Scientist: A methionine on one of the target's strands lies beneath the binder's helix, next to a glycine-rich loop. The target is the UPF0311 protein LBMAG13_03780 from Actinomycetota, possibly a single domain of it, and the binder is a 77-residue miniprotein.

The target sequence is: MPQNINSLSVEYLFTINATLADPVVIPNGPLGTRVIVPVTGGTFSGPRASGTIASVGADWLTMRGNGTAQLDVRIILTTDDGASIYMTYTGVMAPGADGPQIVTAPLFQAGDERYAWLNDIQAVAIGKPGQNRVDYEVYKVIG

The starting binder is: MSTLYVYQDGNRVLRVIITTKDGKVTQVARRYKNGKLVKAFTWKAPATEDGFKFAEMLLDFISDTAGVLIEKRVIDN

The predicted pose of the binder on its target:
Amino acid sequence: MPQNINSLSVEYLFTINATLADPVVIPNGPLGTRVIVPVTGGTFSGPRASGTIASVGADWLTMRGNGTAQLDVRIILTTDDGASIYMTYTGVMAPGADGPQIVTAPLFQAGDERYAWLNDIQAVAIGKPGQNRVDYEVYKVIG
Amino acid sequence: MSTLYVYQDGNRVLRVIITTKDGKVTQVARRYKNGKLVKAFTWKAPATEDGFKFAEMLLDFISDTAGVLIEKRVIDN
Repeated sequence: MPQNINSLSVEYLFTINATLADPVVIPNGPLGTRVIVPVTGGTFSGPRASGTIASVGADWLTMRGNGTAQLDVRIILTTDDGASIYMTYTGVMAPGADGPQIVTAPLFQAGDERYAWLNDIQAVAIGKPGQNRVDYEVYKVIG
Repeated sequence: MSTLYVYQDGNRVLRVIITTKDGKVTQVARRYKNGKLVKAFTWKAPATEDGFKFAEMLLDFISDTAGVLIEKRVIDN
């Protein structure tokens, strides 16, 4: 019989508060409407890592024809103790009860051994857009 | 029918006109700094339930960083 899995075990990693700049819009392209949303900065904070967000990243978002958007994000997390962590994710933004809901699947690349444990995990994150910002709660999937 | 939205953040202004006509929804957005046009685009979709949802989503994306909505009114083209 099928397993009824009502939940997935996760471990909280950190909260991200990212600030955004005016998007670049490339309307009506062959793959839909491209919306490039620059990241200007922000912070992240959690029990195992905290720091800032570099102003080099962006979301290369696609607006799809069914009223949803697909995210394609690349950002740099700079830890308080000086490490750089490359964070990438895809995801979906769709309408929800309290406005748009964002669900993503982040992956990390860290060269600093203090944060190399991030290289071996699959994360999930729940996001909420706001005025000139986006906020995420990021979790490690346990299984 | 056309609806004008105007947002202002200091010396920056965003003007968006969303027009429904002839089975299409069209969104024209213009950004100004110190009164000078600096960026613009035109977006189009069929005037369907999905097209209207898409128009609203695009308006939300471009207005998110544009400060305060200072004018919203129905206009003729």

How do the two meet?

Colleague: That methionine is Met63, and the binder's Phe54, Met57, Leu58 and Phe61 gather around it. From the binder's strands, Arg12 and Arg31 form salt bridges with target Asp22, while Phe41 and Trp43 cover the area around target Pro27. All structures and binding effects here are inferred by computation, not measured.

Scientist: The first trial is F54M, in the binder's helix. What happens?

Colleague: The modelled interface deteriorates, so the starting design remains the parent sequence. Phe54 rests against target Met63, Arg64 and Gly65, whereas the methionine variant cannot be placed reliably. Perhaps a flexible, nonpolar chain gives up the ring's packing and offers that loop nothing in return.

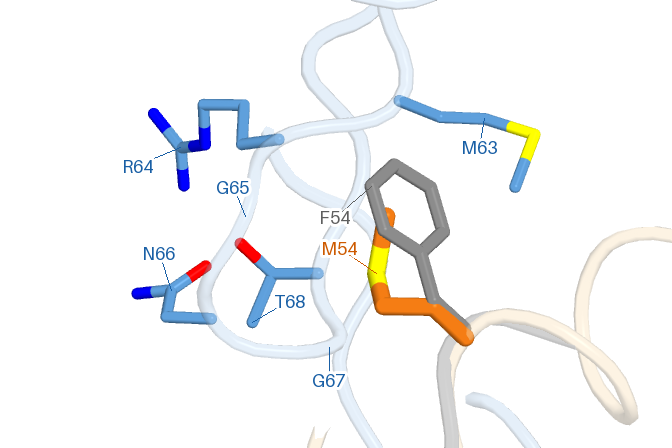
F54M is laid onto the earlier pose near target Met63 to Thr68, with the old side chain gray, the new one orange and target residues blue. Throughout, dashed lines are the polar contacts of just the one model drawn; the text goes by what most predictions agree on, which may be fewer bonds.

Scientist: What about D64T, at the end of the helix?

Colleague: It is computed to be favorable and enters the parent sequence. Aspartate touches target Gln131 and hydrogen-bonds to the backbone of Gln131 and Asn132. Threonine bonds to the backbone of target Gly130 instead, keeping the main-chain bond to Asn132. Removing a negative charge near backbone carbonyls may help.

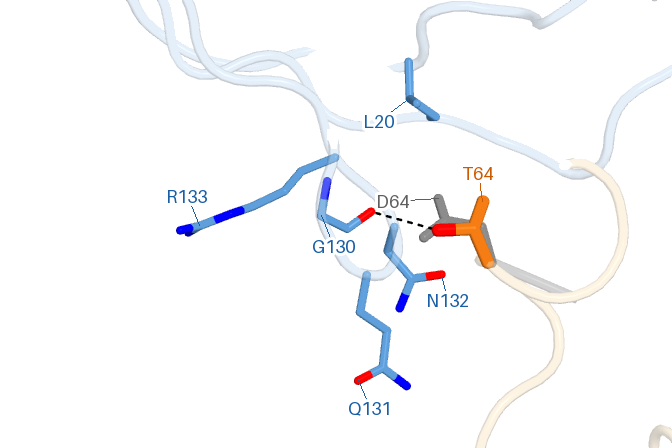
D64T is shown with target Leu20 and Gly130 to Arg133.

Scientist: How does F61N, a turn earlier in the helix, fare?

Colleague: The modelled interface deteriorates sharply, and Phe61 stays. Its ring sits in a hydrophobic patch formed by target Val35, Leu61, Met63 and Met93. With asparagine, no dependable arrangement emerges. A small polar amide probably covers that patch poorly and finds few hydrogen-bond partners there.

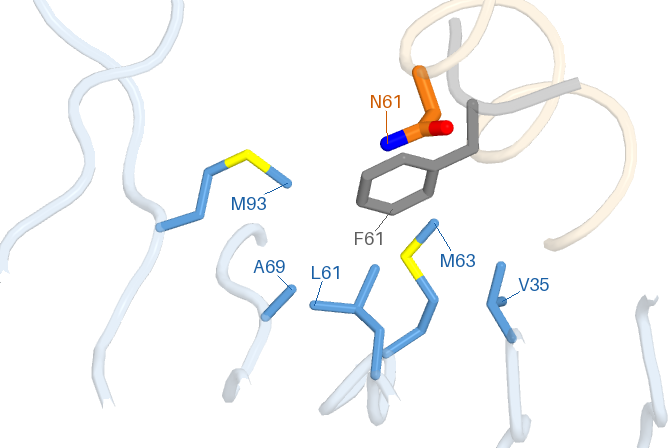
F61N appears among target Val35, Leu61, Met63, Ala69 and Met93.

Scientist: And I62G, at the neighboring position?

Colleague: That edit is computed to be strongly unfavorable and is dropped. Ile62 only grazes target Pro23 and Val25, yet the glycine variant's placement is uncertain. Such light contacts hardly explain the loss. Glycine's flexibility may destabilize the helix itself.

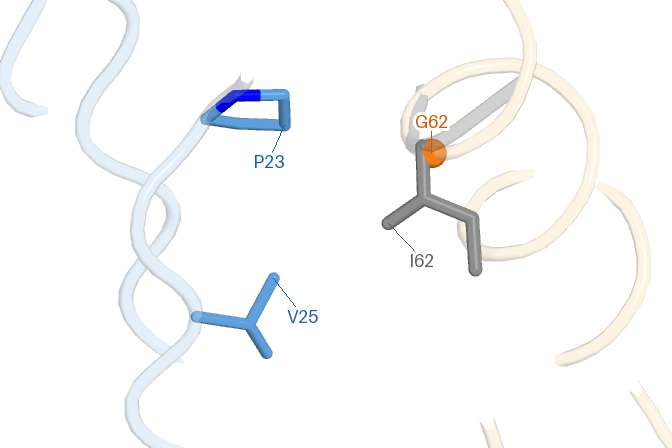
I62G is overlaid on the earlier pose beside target Pro23 and Val25.

Scientist: What does D60F, also in the helix, do?

Colleague: The modelled interface improves, and Phe60 joins the parent sequence. Aspartate has no lasting contact with the target, but the ring reaches target Pro100 and Pro129. Elsewhere, binder Met57 gains contact with target Met93, while binder Thr64 loses its bond to Gly130. Aromatic rings stack well on prolines, which plausibly outweighs that loss.

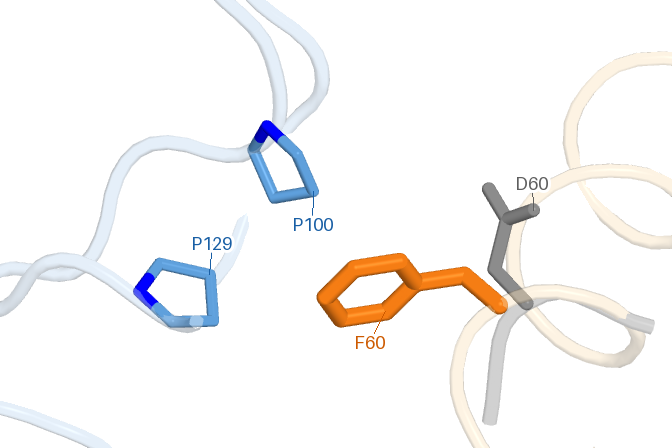
D60F is drawn with target Pro100 and Pro129.

Scientist: Does D50N, early in the helix, make a difference?

Colleague: It is computed to be neutral, so Asp50 is retained. Both side chains lie against target Asn66, and asparagine adds a hydrogen bond to the backbone of target Gly65. That bond may merely replace one with water.

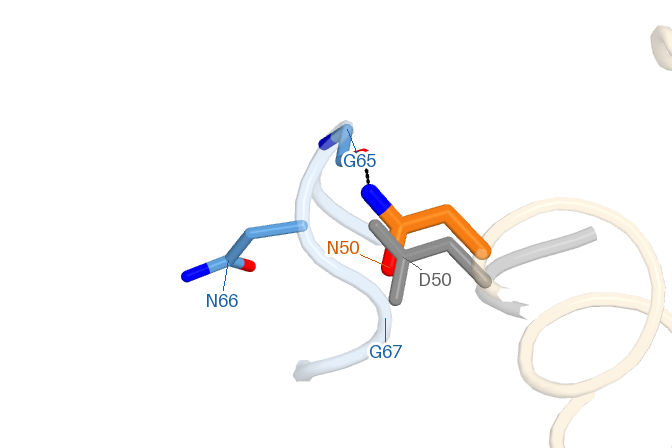
D50N is shown beside target Gly65, Asn66 and Gly67.

Scientist: What comes of R12K, on the binder's second strand?

Colleague: The modelled interface is essentially unchanged, and the parent sequence keeps arginine. Lysine preserves the salt bridge with target Asp22, suggesting that either positive group serves.

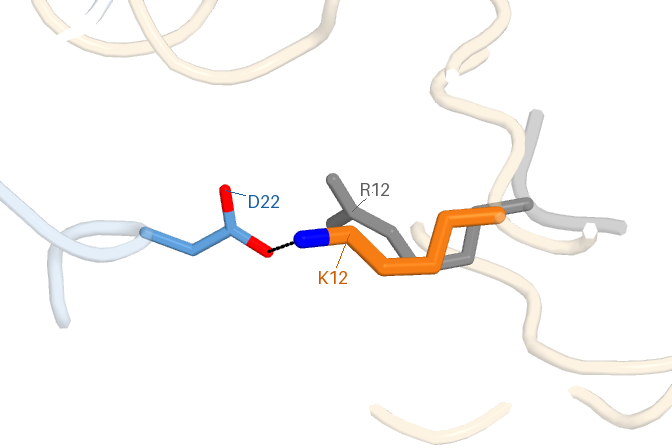
R12K appears opposite target Asp22.

Scientist: How about G67T, in the binder's loop after the helix?

Colleague: This one is computed to be unfavorable and is set aside. Glycine's backbone hydrogen-bonds to target Gln131, whereas threonine simply leans on that residue. Binder Met57 also loses contact with target Met93, and binder Thr65 with target Leu20. A branched side chain may restrict the loop and shift its neighbors.

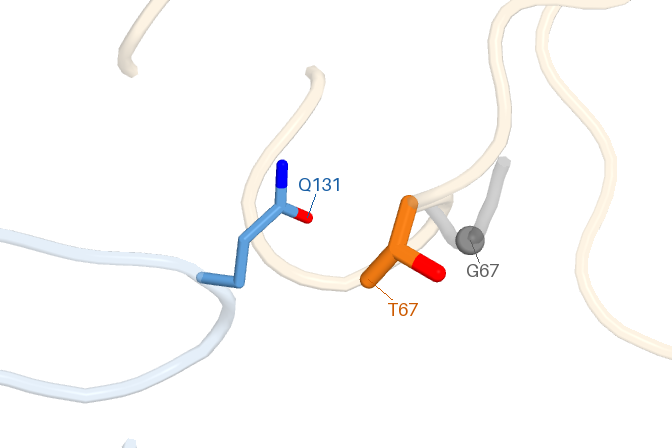
G67T is drawn next to target Gln131.

Scientist: Back at the helix end, what is the result of T64Q?

Colleague: The modelled interface improves, and glutamine is carried forward. In the parent sequence, Thr64 makes only its main-chain bond to target Asn132. Glutamine keeps that and adds hydrogen bonds to the backbone of target Gly130 and Arg133. A longer chain with a polar tip seems to suit this stretch.

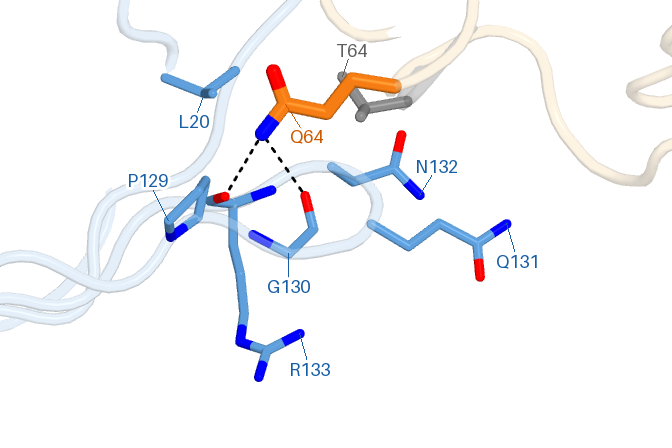
T64Q is shown with target Leu20 and Pro129 to Arg133.

Scientist: And T65N, just beyond the helix?

Colleague: It is computed to be highly unfavorable, so threonine remains. Thr65 nestles against target Leu20, Ala21 and Asp22 and hydrogen-bonds to Asp22. Asparagine bonds to the Leu20 backbone instead and touches target Ala21 and Asn132. These contacts apparently cannot replace threonine's compact fit and its link to Asp22.

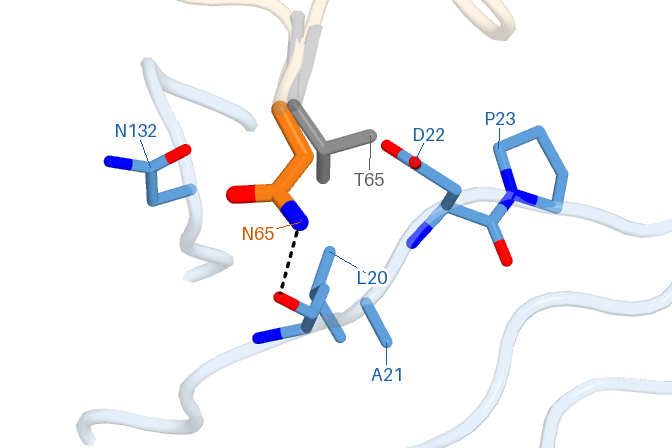
T65N appears with target Leu20 to Pro23 and Asn132.

Scientist: On the binder's fourth strand, what follows from F41R?

Colleague: The modelled interface deteriorates greatly, and the edit is discarded. Phe41 presses on target Val25, while arginine only brushes Val25 and Pro27. Binder Trp43 also loses contact with target Asn28, and binder Gly67 its bond to target Gln131. A flexible, charged chain is probably a poor cover for this nonpolar surface.

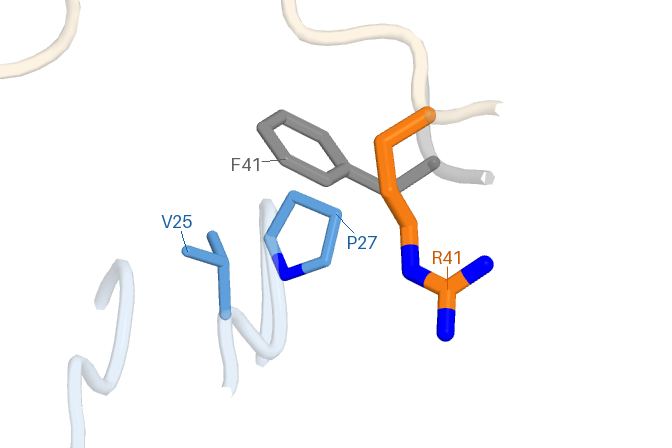
F41R is drawn beside target Val25 and Pro27.

Scientist: What about the opposite charge there, F41E?

Colleague: Glutamate is computed to be unfavorable, though less so than arginine, and Phe41 stays. Like the ring, it lies against target Val25, which may limit the damage. Both trials point toward a preference for a nonpolar side chain.

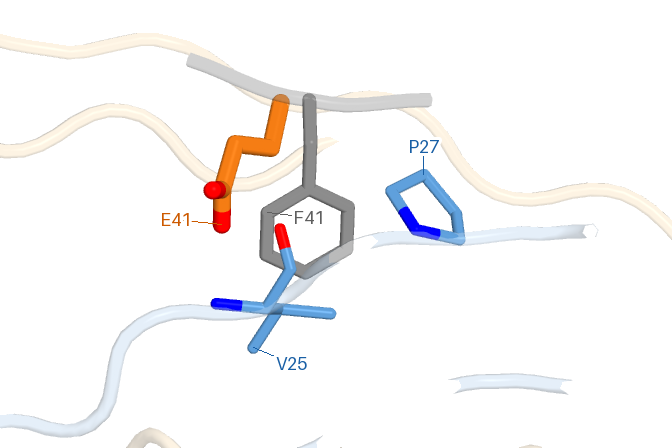
F41E is shown with target Val25 and Pro27.

Scientist: How does Q64F, at the helix end, compare with the parent sequence?

Colleague: The modelled interface deteriorates severely, so glutamine is kept. Phenylalanine contacts target Leu20 and Gly130 and retains the main-chain bond to Asn132, but the bonds to Gly130 and Arg133 disappear. The ring may shield polar backbone groups from water without satisfying them.

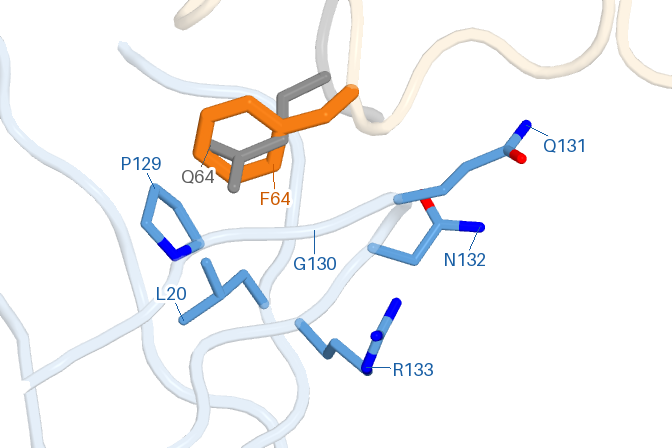
Q64F appears near target Leu20 and Pro129 to Arg133.

Scientist: What happens with L58R, in the middle of the helix?

Colleague: It is computed to be very unfavorable and goes no further. Leu58 fits against target Val25 and Met63, and the arginine variant has no trustworthy docked position. Burying a charge between those hydrophobic residues is the likely cost.

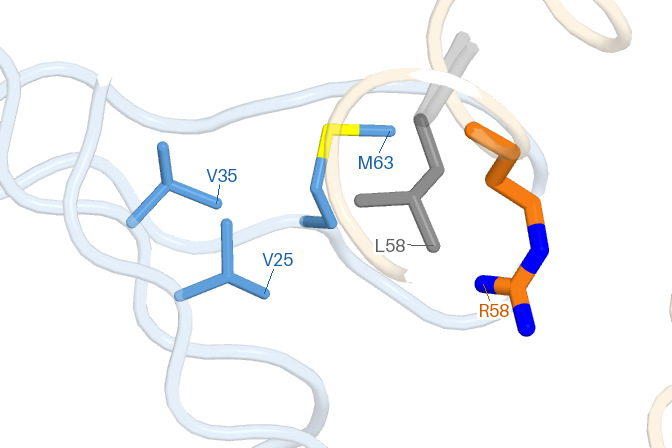
L58R is drawn among target Val25, Val35 and Met63.

Scientist: And F54E, a helical turn before it?

Colleague: The modelled interface improves greatly, and Glu54 becomes part of the parent sequence. Phenylalanine lies against target Thr33, Met63, Arg64 and Gly65. Glutamate touches target Met63, Gly65 and Gly67, and hydrogen-bonds to the backbone of Gly65, Asn66 and Gly67. Backbone NH groups in a loop can cradle a carboxylate, which would explain why glutamate helps where methionine does not.

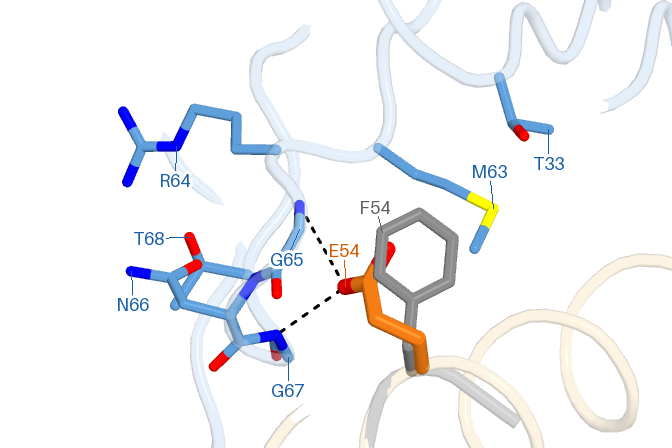
F54E is shown with target Thr33 and Met63 to Thr68.

Scientist: Returning to the middle of the helix, what does L58Y give?

Colleague: Tyrosine is computed to be unfavorable, so leucine stays. It keeps leucine's contacts with target Val25 and Met63 and also reaches Thr33. However, binder Trp43 parts from target Asn28, and binder Met57 from target Ala69. The larger ring may wedge the surfaces apart.

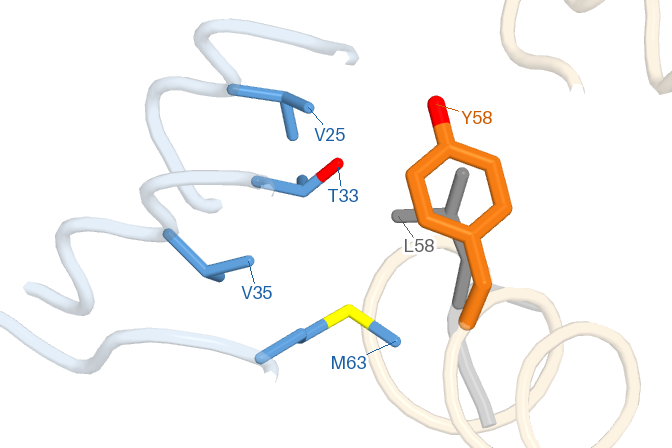
L58Y appears among target Val25, Thr33, Val35 and Met63.

Scientist: What about Q64R, where the helix ends?

Colleague: The modelled interface holds about level, and glutamine is retained. Arginine keeps the main-chain bond to target Asn132 but lacks glutamine's bonds to Gly130 and Arg133. Binder Trp43 and Phe60 also lose touch with target Asn28 and Pro100, respectively. The contacts do not explain the tie, so length and polarity may matter more than those particular bonds.

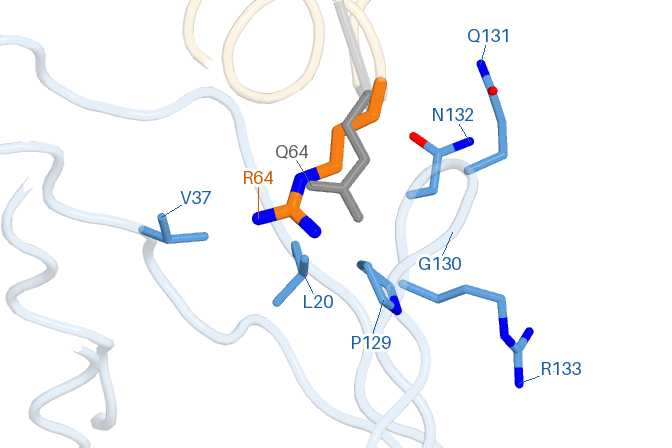
Q64R is drawn with target Leu20, Val37 and Pro129 to Arg133.

Scientist: And K24T, on the binder's third strand?

Colleague: That edit is computed to be neutral and is not adopted. Neither lysine nor threonine makes a persistent contact with the target, consistent with a position outside the interface.

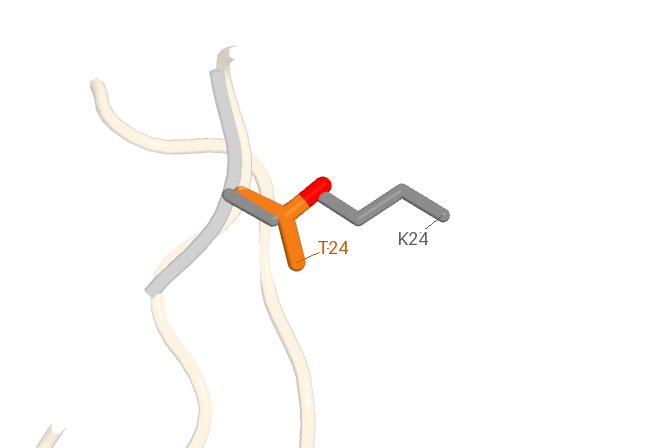
K24T is shown with no target residue near enough to draw.

Scientist: Which design ranks best overall?

Colleague: The one carrying F54E, D60F and D64Q relative to the start. It ranks far above the starting design, and its interface is predicted with confidence.

Its sequence is: MSTLYVYQDGNRVLRVIITTKDGKVTQVARRYKNGKLVKAFTWKAPATEDGFKEAEMLLFFISQTAGVLIEKRVIDN

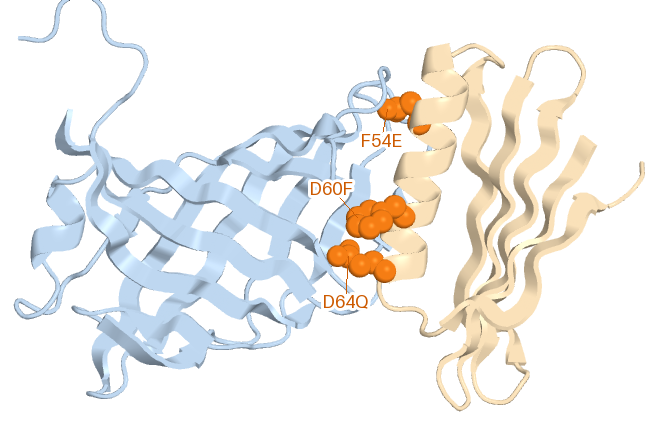
The whole final complex shows the target in pale blue, the binder in pale orange and the side chains that differ from the start as orange spheres.

Scientist: So what does this target want from a binder?

Colleague: The predictions favor a hydrophobic center, with binder Leu58 and Phe61 around target Met63, flanked by Phe41 on target Val25 and Phe60 on target Pro100 and Pro129. Where the target offers backbone, they favor polar partners: glutamate at binder position 54 for the target's Gly65 to Gly67 loop, and a long polar side chain, glutamine or arginine, at 64. Target Asp22 is met by binder Thr65, Arg31 and either arginine or lysine at 12. Binder Arg31, Trp43, Lys44 and Met57 all make contacts, but no trial tests them.

In the binder, the predictions argue against charge at 41, charge or extra bulk at 58, a small polar residue at 61, methionine at 54, phenylalanine at 64 and asparagine at 65. They also favor keeping Ile62 in the helix and Gly67 in the loop, probably to preserve the shape that presents the other side chains to the target.